# Editing a nanobody against a DUF503 protein

A glutamate near the end of a helix marked the middle of this site, with more glutamates on one side and a valine-rich strand on the other. The target was a DUF503 domain-containing protein from Bacillota, and the binder a nanobody. All structures were modelled, and effects on binding were predicted from those interfaces, not measured.

Target: MIVGTAKIYLYANWVHSLKEKRMVIKSIIGKAKHRFNISIAEIENQDYHQSIVIGIACVSNSTRMANTVIQNVIEFIEENTEAVVEKVETEIL

Starting nanobody: EVQLVESGGGLVQAGGSLRLSCAASGSISGLLSMGWYRQAPGKQRVVVASISNSGSTRYSNSVKGRFTISRDNAKNTVYLQMNSLKPEDTAVYYCWLLLTNSPKYWGQGTQVTVSS

Here is the predicted structure of the unmutated complex.
């Protein structure tokens, strides 16, 4: 069993409250869940307004396919939010 | 390590055009996206445009329809064609490069000045 994972670090410079942050996160997660069969959630920096850390995971029988799904999800997120992706960490388990 | 070198900035009259280039050198593995920020005096950096590894492009609303981002994968070079320039486009333009498992890289910046 292969598990593809990624941590996606985003910066939303216009966000000044946790309420605004939750709206940005809900939009990202909702769009990604609609398009891809993945697990996705905010995983770090819950108390910071402008710093967003989203984790994703997918199950596969191939490292190549896991990496492909991860890259497609990252690209989709970049295309579908005004928040800026600052860093991406990936790992295959 | 990756180094980014921007070029193509300068002084241009309103309504004019410039083409920015950003050449990436070094070991490039795990490319996710490349793009451009700009920073006007006394302001925060803002996104201008980006292009993903697959070629999908994204633009800020202020430049949509006037600017075009493109990439030459063989040369690891990203371009920003800037048409119909306005004085509010005056800024230092920084290119950036996002790889997996690395901090984002970005260059020293190139000045673009649009006179009225």

Numbering is sequential along each chain, not by antibody convention.

Along the helix, CDR1's L31 backbone hydrogen-bonded to target Q71, and S33 to target E78, while L32 lay against target Q71, I74 and V88. In CDR2, S52 and S54 bonded to target E75, S56 to target E79, and R58 reached target T81 and E82. Along the strand, framework Y37 covered target V84, and CDR3's L98, T100, N101 and K104 spanned target V85 to T90.

Each mutant was made by editing the best nanobody so far, the working design.

## 1. L32→M/L98→Q

The binder bearing L32→M/L98→Q was predicted to stick less well than the working design. L32 had bridged helix and strand, and L98 had covered target V85. The mutant could not be placed reliably, but a polar glutamine may be a poor partner for valine.

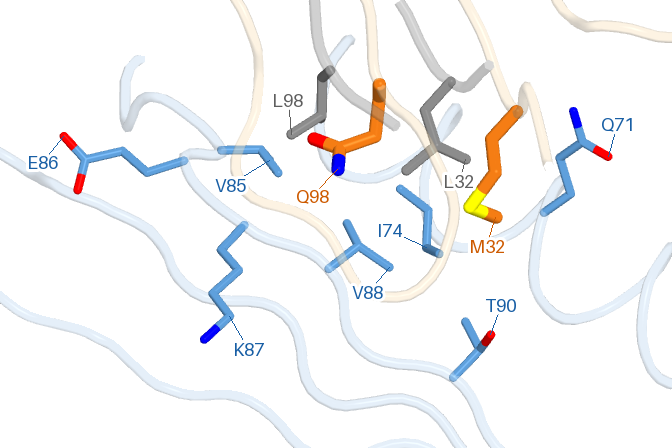
L32→M/L98→Q, with old side chains gray, new ones orange, and target residues including I74, V85 and V88 blue. Here and below, any dashes link polar atoms that lie close in one sampled model; the text counts only contacts that most of the models share.

## 2. L31→T

For L31→T, computed affinity fell. L31 had bonded to target Q71 through its backbone, which threonine also offers, yet no dependable pose emerged. The contacts did not explain the loss.

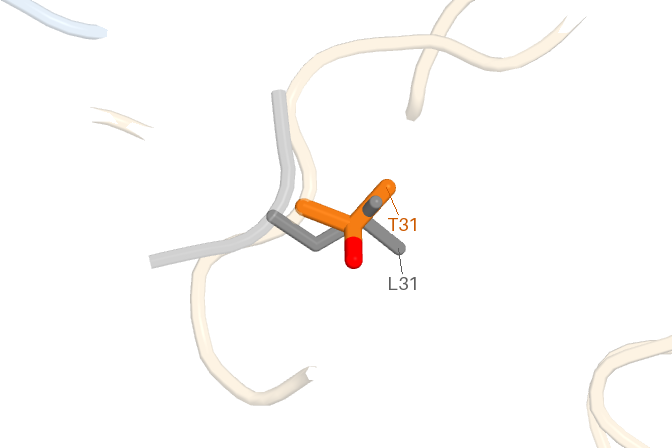
L31→T, with no target residue near enough to draw.

## 3. L32→N/N101→Y

Modelled with the target, L32→N/N101→Y seemed a far weaker binder. N101 had paired backbone to backbone with target V88 and hydrogen-bonded to target T90. The new pose was uncertain; tyrosine may have disrupted that arrangement, while asparagine replaced a hydrophobic contact with an amide.

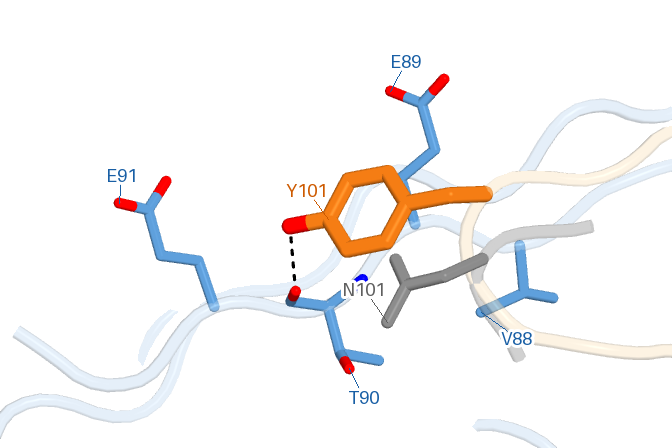
N101→Y beside target V88, E89 and T90.

## 4. S52→G/S54→R

I'd call S52→G/S54→R about neutral for predicted binding, and it was not kept. Glycine lost S52's hydrogen bond to target E75, but R54 lay against that glutamate, bonded to it through the backbone and reached target N72. Gains and losses may have cancelled.

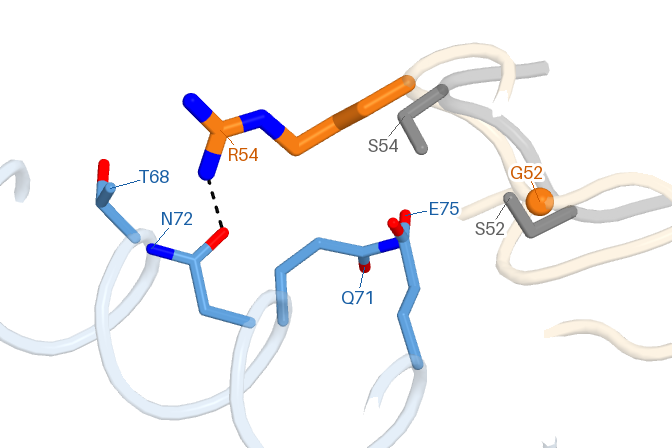
S52→G/S54→R near target N72 and E75.

## 5. S33→H/S54→W

Given S33→H/S54→W, expected binding was greatly diminished. The serines had hydrogen-bonded to target E78 and E75, respectively. No convincing complex formed, perhaps because a ring could not fit where a small hydroxyl had met the helix.

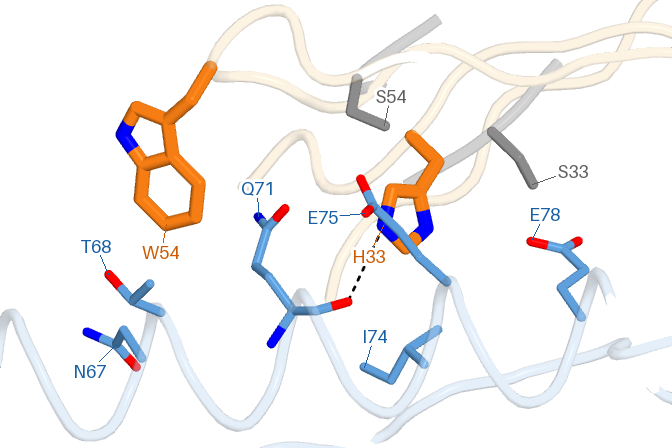
S33→H/S54→W near target Q71, E75 and E78.

## 6. S33→K/R58→P

The S33→K/R58→P mutant was predicted to hold on far worse. Its placement was unresolved. Lysine complements target E78 in charge but may have been too long, and proline could not reproduce R58's salt bridge to target E82 or its bond to the target T81 backbone.

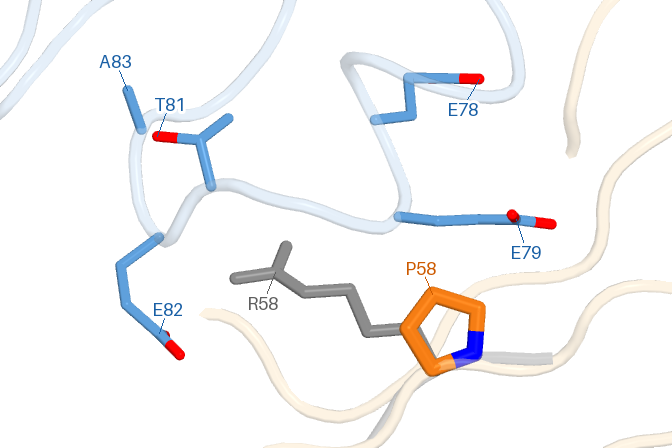
R58→P, laid onto the earlier pose, near target E78, T81 and E82.

## 7. N101→Y

With N101→Y alone, predicted affinity dropped. Again there was no trustworthy pose, suggesting that tyrosine could not preserve asparagine's bonding to target V88 and T90. The loss was milder than in mutant 3, so L32→N had probably added harm there.

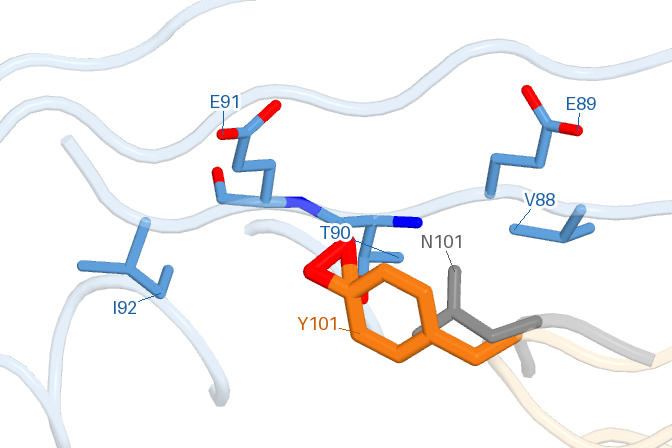
N101→Y alongside target V88 through I92.

## 8. L31→F/R58→K

I'd call L31→F/R58→K a winner for predicted binding, and it became the working design. F31 kept the backbone bond to target Q71. K58 gave up the salt bridge to target E82 but bonded to the backbone of target E78 as well as T81. Lysine may suit the exposed carbonyls at a helix end, though neither edit was tested alone.

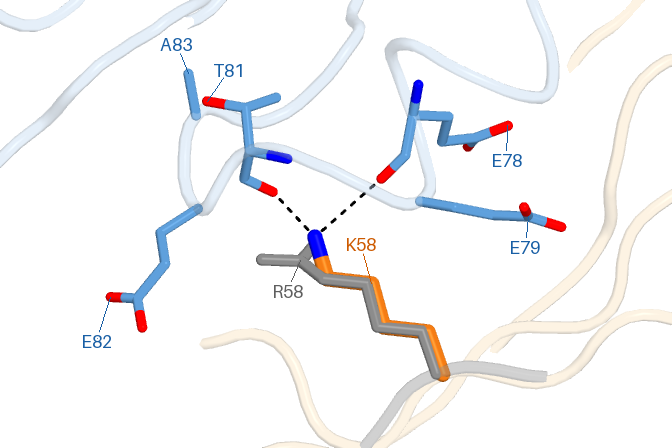
R58→K among target E78, T81 and E82.

## 9. S54→T/S102→T

With S54→T/S102→T, binding was expected to weaken sharply. T54 still bonded to target E75, and T102, like serine, only grazed target K87 and V88. The binder's N101 stopped packing against target E89, but that hardly explained so large a loss.

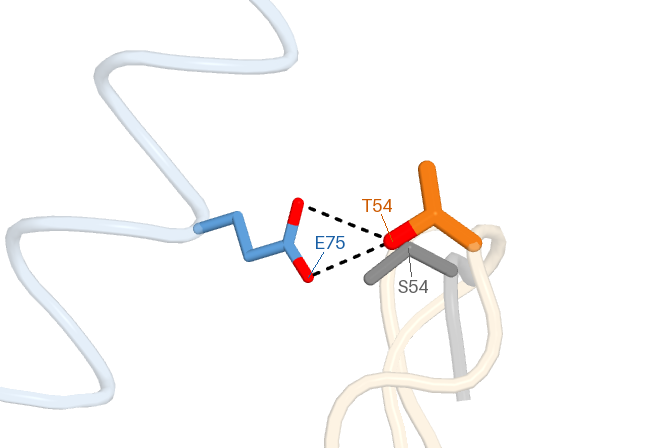
S54→T beside target E75.

## 10. L32→I

The binder bearing L32→I was predicted to stick about as well as the working design, which stayed unchanged. Isoleucine, similar in size and hydrophobicity, kept the packing against target I74 and V88. Elsewhere, the binder's S52 switched its hydrogen bond from target E75 to E79.

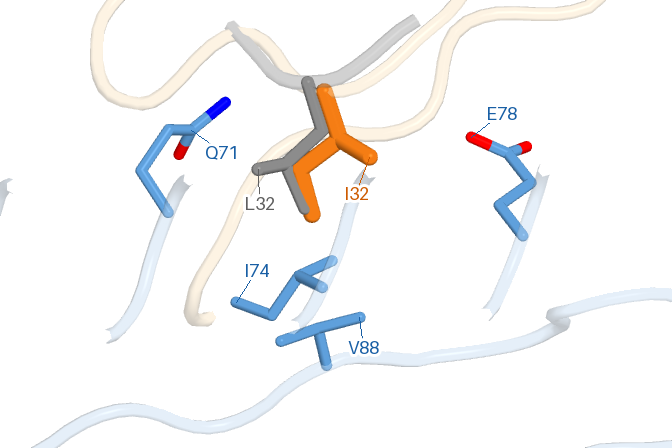
L32→I near target I74 and V88.

## 11. S52→A/L98→G

For S52→A/L98→G, computed affinity fell steeply. Alanine removed the hydroxyl facing target E75, and glycine removed the side chain covering target V85. No pose was secure. Since mutant 4 had tolerated losing S52, albeit alongside R54, I suspected L98→G more.

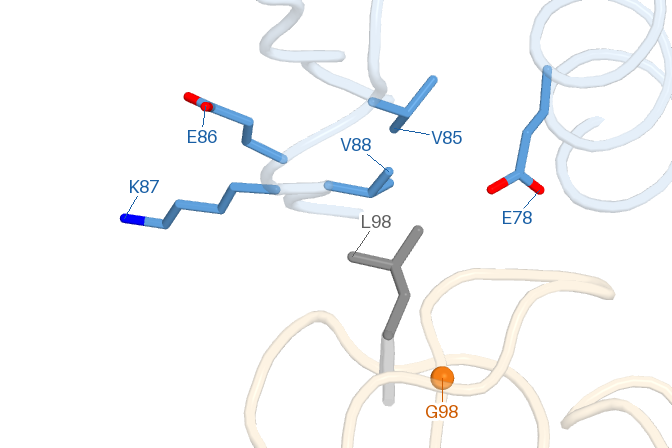
L98→G near target V85 and V88.

## 12. N53→G/T100→L

In the modelled complex, N53→G/T100→L looked like a weaker binder. N53 had only brushed target Q71, and glycine made no lasting contact. L100 kept the packing against target T90 and added target V88, so the contacts did not account for the decline. Glycine may have loosened CDR2.

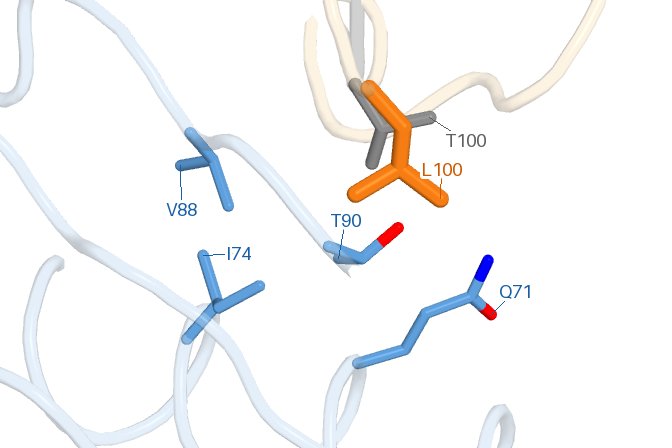
T100→L near target V88 and T90.

## 13. K58→N/L99→M

I'd count K58→N/L99→M a loser for predicted binding. N58 rested against target E79 without lysine's bonds to the target E78 and T81 backbone, plausibly because it was too short. Binder position 99 scarcely met target V88 before or after.

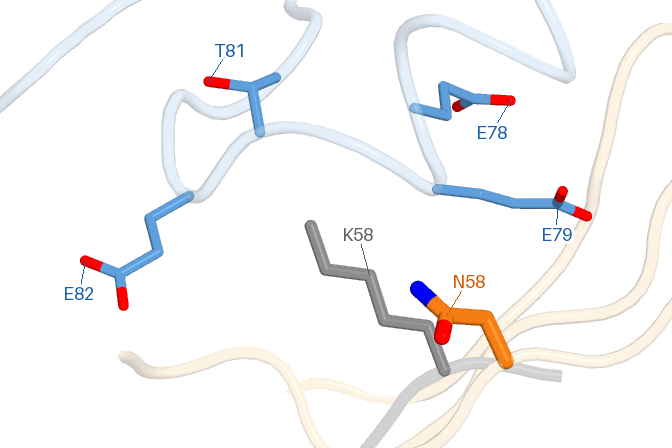
K58→N near target E78, E79 and T81.

## 14. L98→N/N101→Y

Given L98→N/N101→Y, much poorer binding was expected. The mutant found no reliable position. Tyrosine had already hurt alone, and a short polar residue opposite target V85 probably undermined the hold on the strand further.

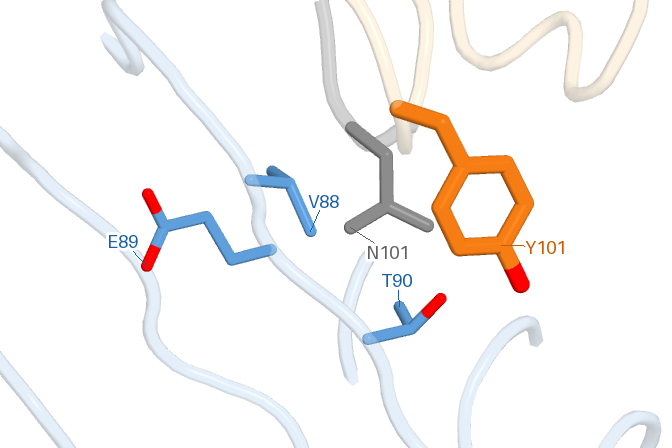
N101→Y, superposed on the earlier pose, near target V88, E89 and T90.

## 15. S102→A

The binder bearing S102→A was predicted to stick better and became the working design. A102 merely skimmed target K87, but neighbouring N101 gained packing against target T90. The benefit may have been indirect, with a small, unbranched residue letting CDR3 settle.

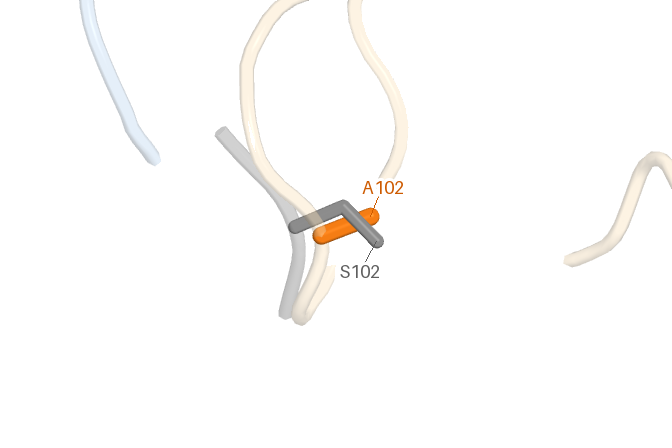
S102→A, with no target residue within drawing distance.

## 16. F31→Y/S52→P

For F31→Y/S52→P, predicted affinity declined. Y31 lost the backbone bond to target Q71, and P52, lacking a hydroxyl, touched target E75 without hydrogen bonding. The binder's K58 gained packing against target E79, while its N101 lost packing against target T90. Either edit could have been responsible.

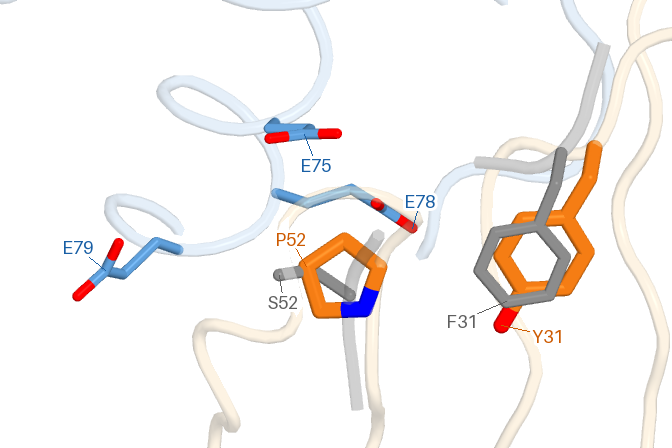
F31→Y/S52→P with target E75, E78 and E79.

## 17. L32→K/N101→H

Modelled in complex, L32→K/N101→H appeared a much weaker binder. Its pose was indeterminate. Lysine would bring a charge against hydrophobic target I74 and V88, and histidine, like tyrosine, may have been too bulky to replace N101 along the strand.

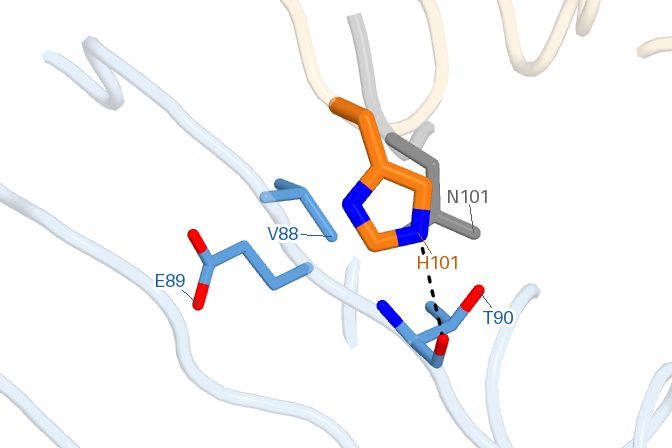
N101→H beside target V88, E89 and T90.

## 18. L32→I/K104→A

I'd call L32→I/K104→A a big winner for predicted binding, and it was kept. I32 packed against target E75 as well as I74 and V88. K104 had bonded to the target V85 backbone; A104 instead paired its own backbone with that of target E86.

Elsewhere, the binder's Q44 and R45 reached target N13 and its S50 bonded to target E78, while its S56 lost the bond to target E79 and its N101 lost packing against target E89 and T90. Alanine may have let the nanobody reseat. L32→I had been neutral in an earlier background, which pointed to K104→A or the combination.

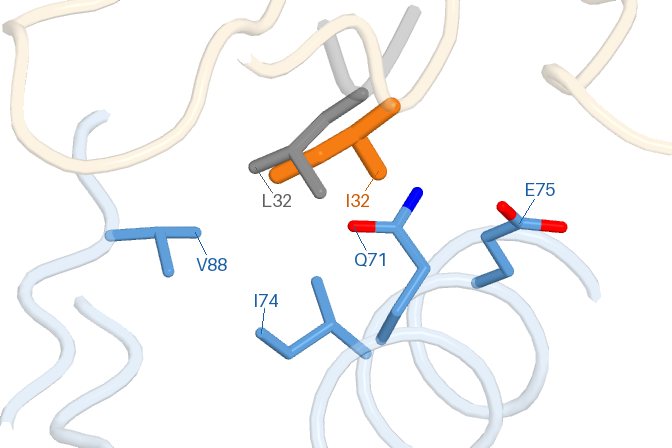
L32→I among target I74, E75 and V88.

## What this target wants

Mutant 18 was the best design, predicted to bind far better than the starting nanobody. It carried L31→F/L32→I/R58→K/S102→A/K104→A.

Final nanobody: EVQLVESGGGLVQAGGSLRLSCAASGSISGFISMGWYRQAPGKQRVVVASISNSGSTKYSNSVKGRFTISRDNAKNTVYLQMNSLKPEDTAVYYCWLLLTNAPAYWGQGTQVTVSS

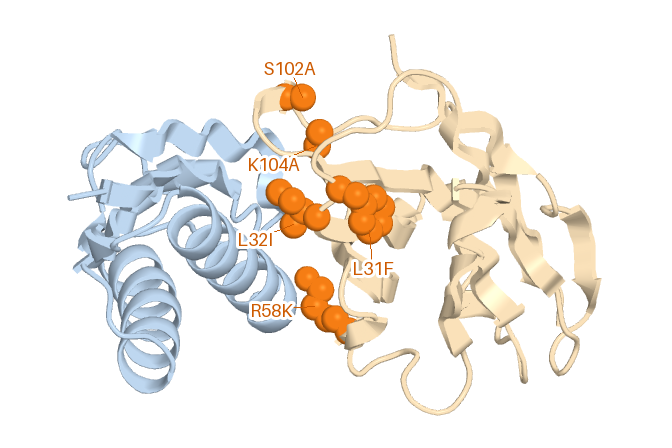
The final complex, target pale blue and binder pale orange, with side chains changed from the start as orange spheres.

Along the strand, the predictions favored backbone pairing, from binder N101 to target V88 and binder A104 to target E86, with a small alanine at binder position 102. They also favored aliphatic packing: leucine or isoleucine at binder position 32 against target I74 and V88, and binder L98 over target V85.

Along the helix, the preferred binder offered hydrogen-bond donors: S33 and S50 to target E78, S54 to target E75, and K58 to the backbone at the helix end, with a salt bridge to target E78. Its F31 held target Q71 through the backbone.

The predictions argued against rings at binder position 101, threonine at 31, polar residues at 32 or 98, and large residues at 33, although only N101→Y and L31→T were shown to cost on their own.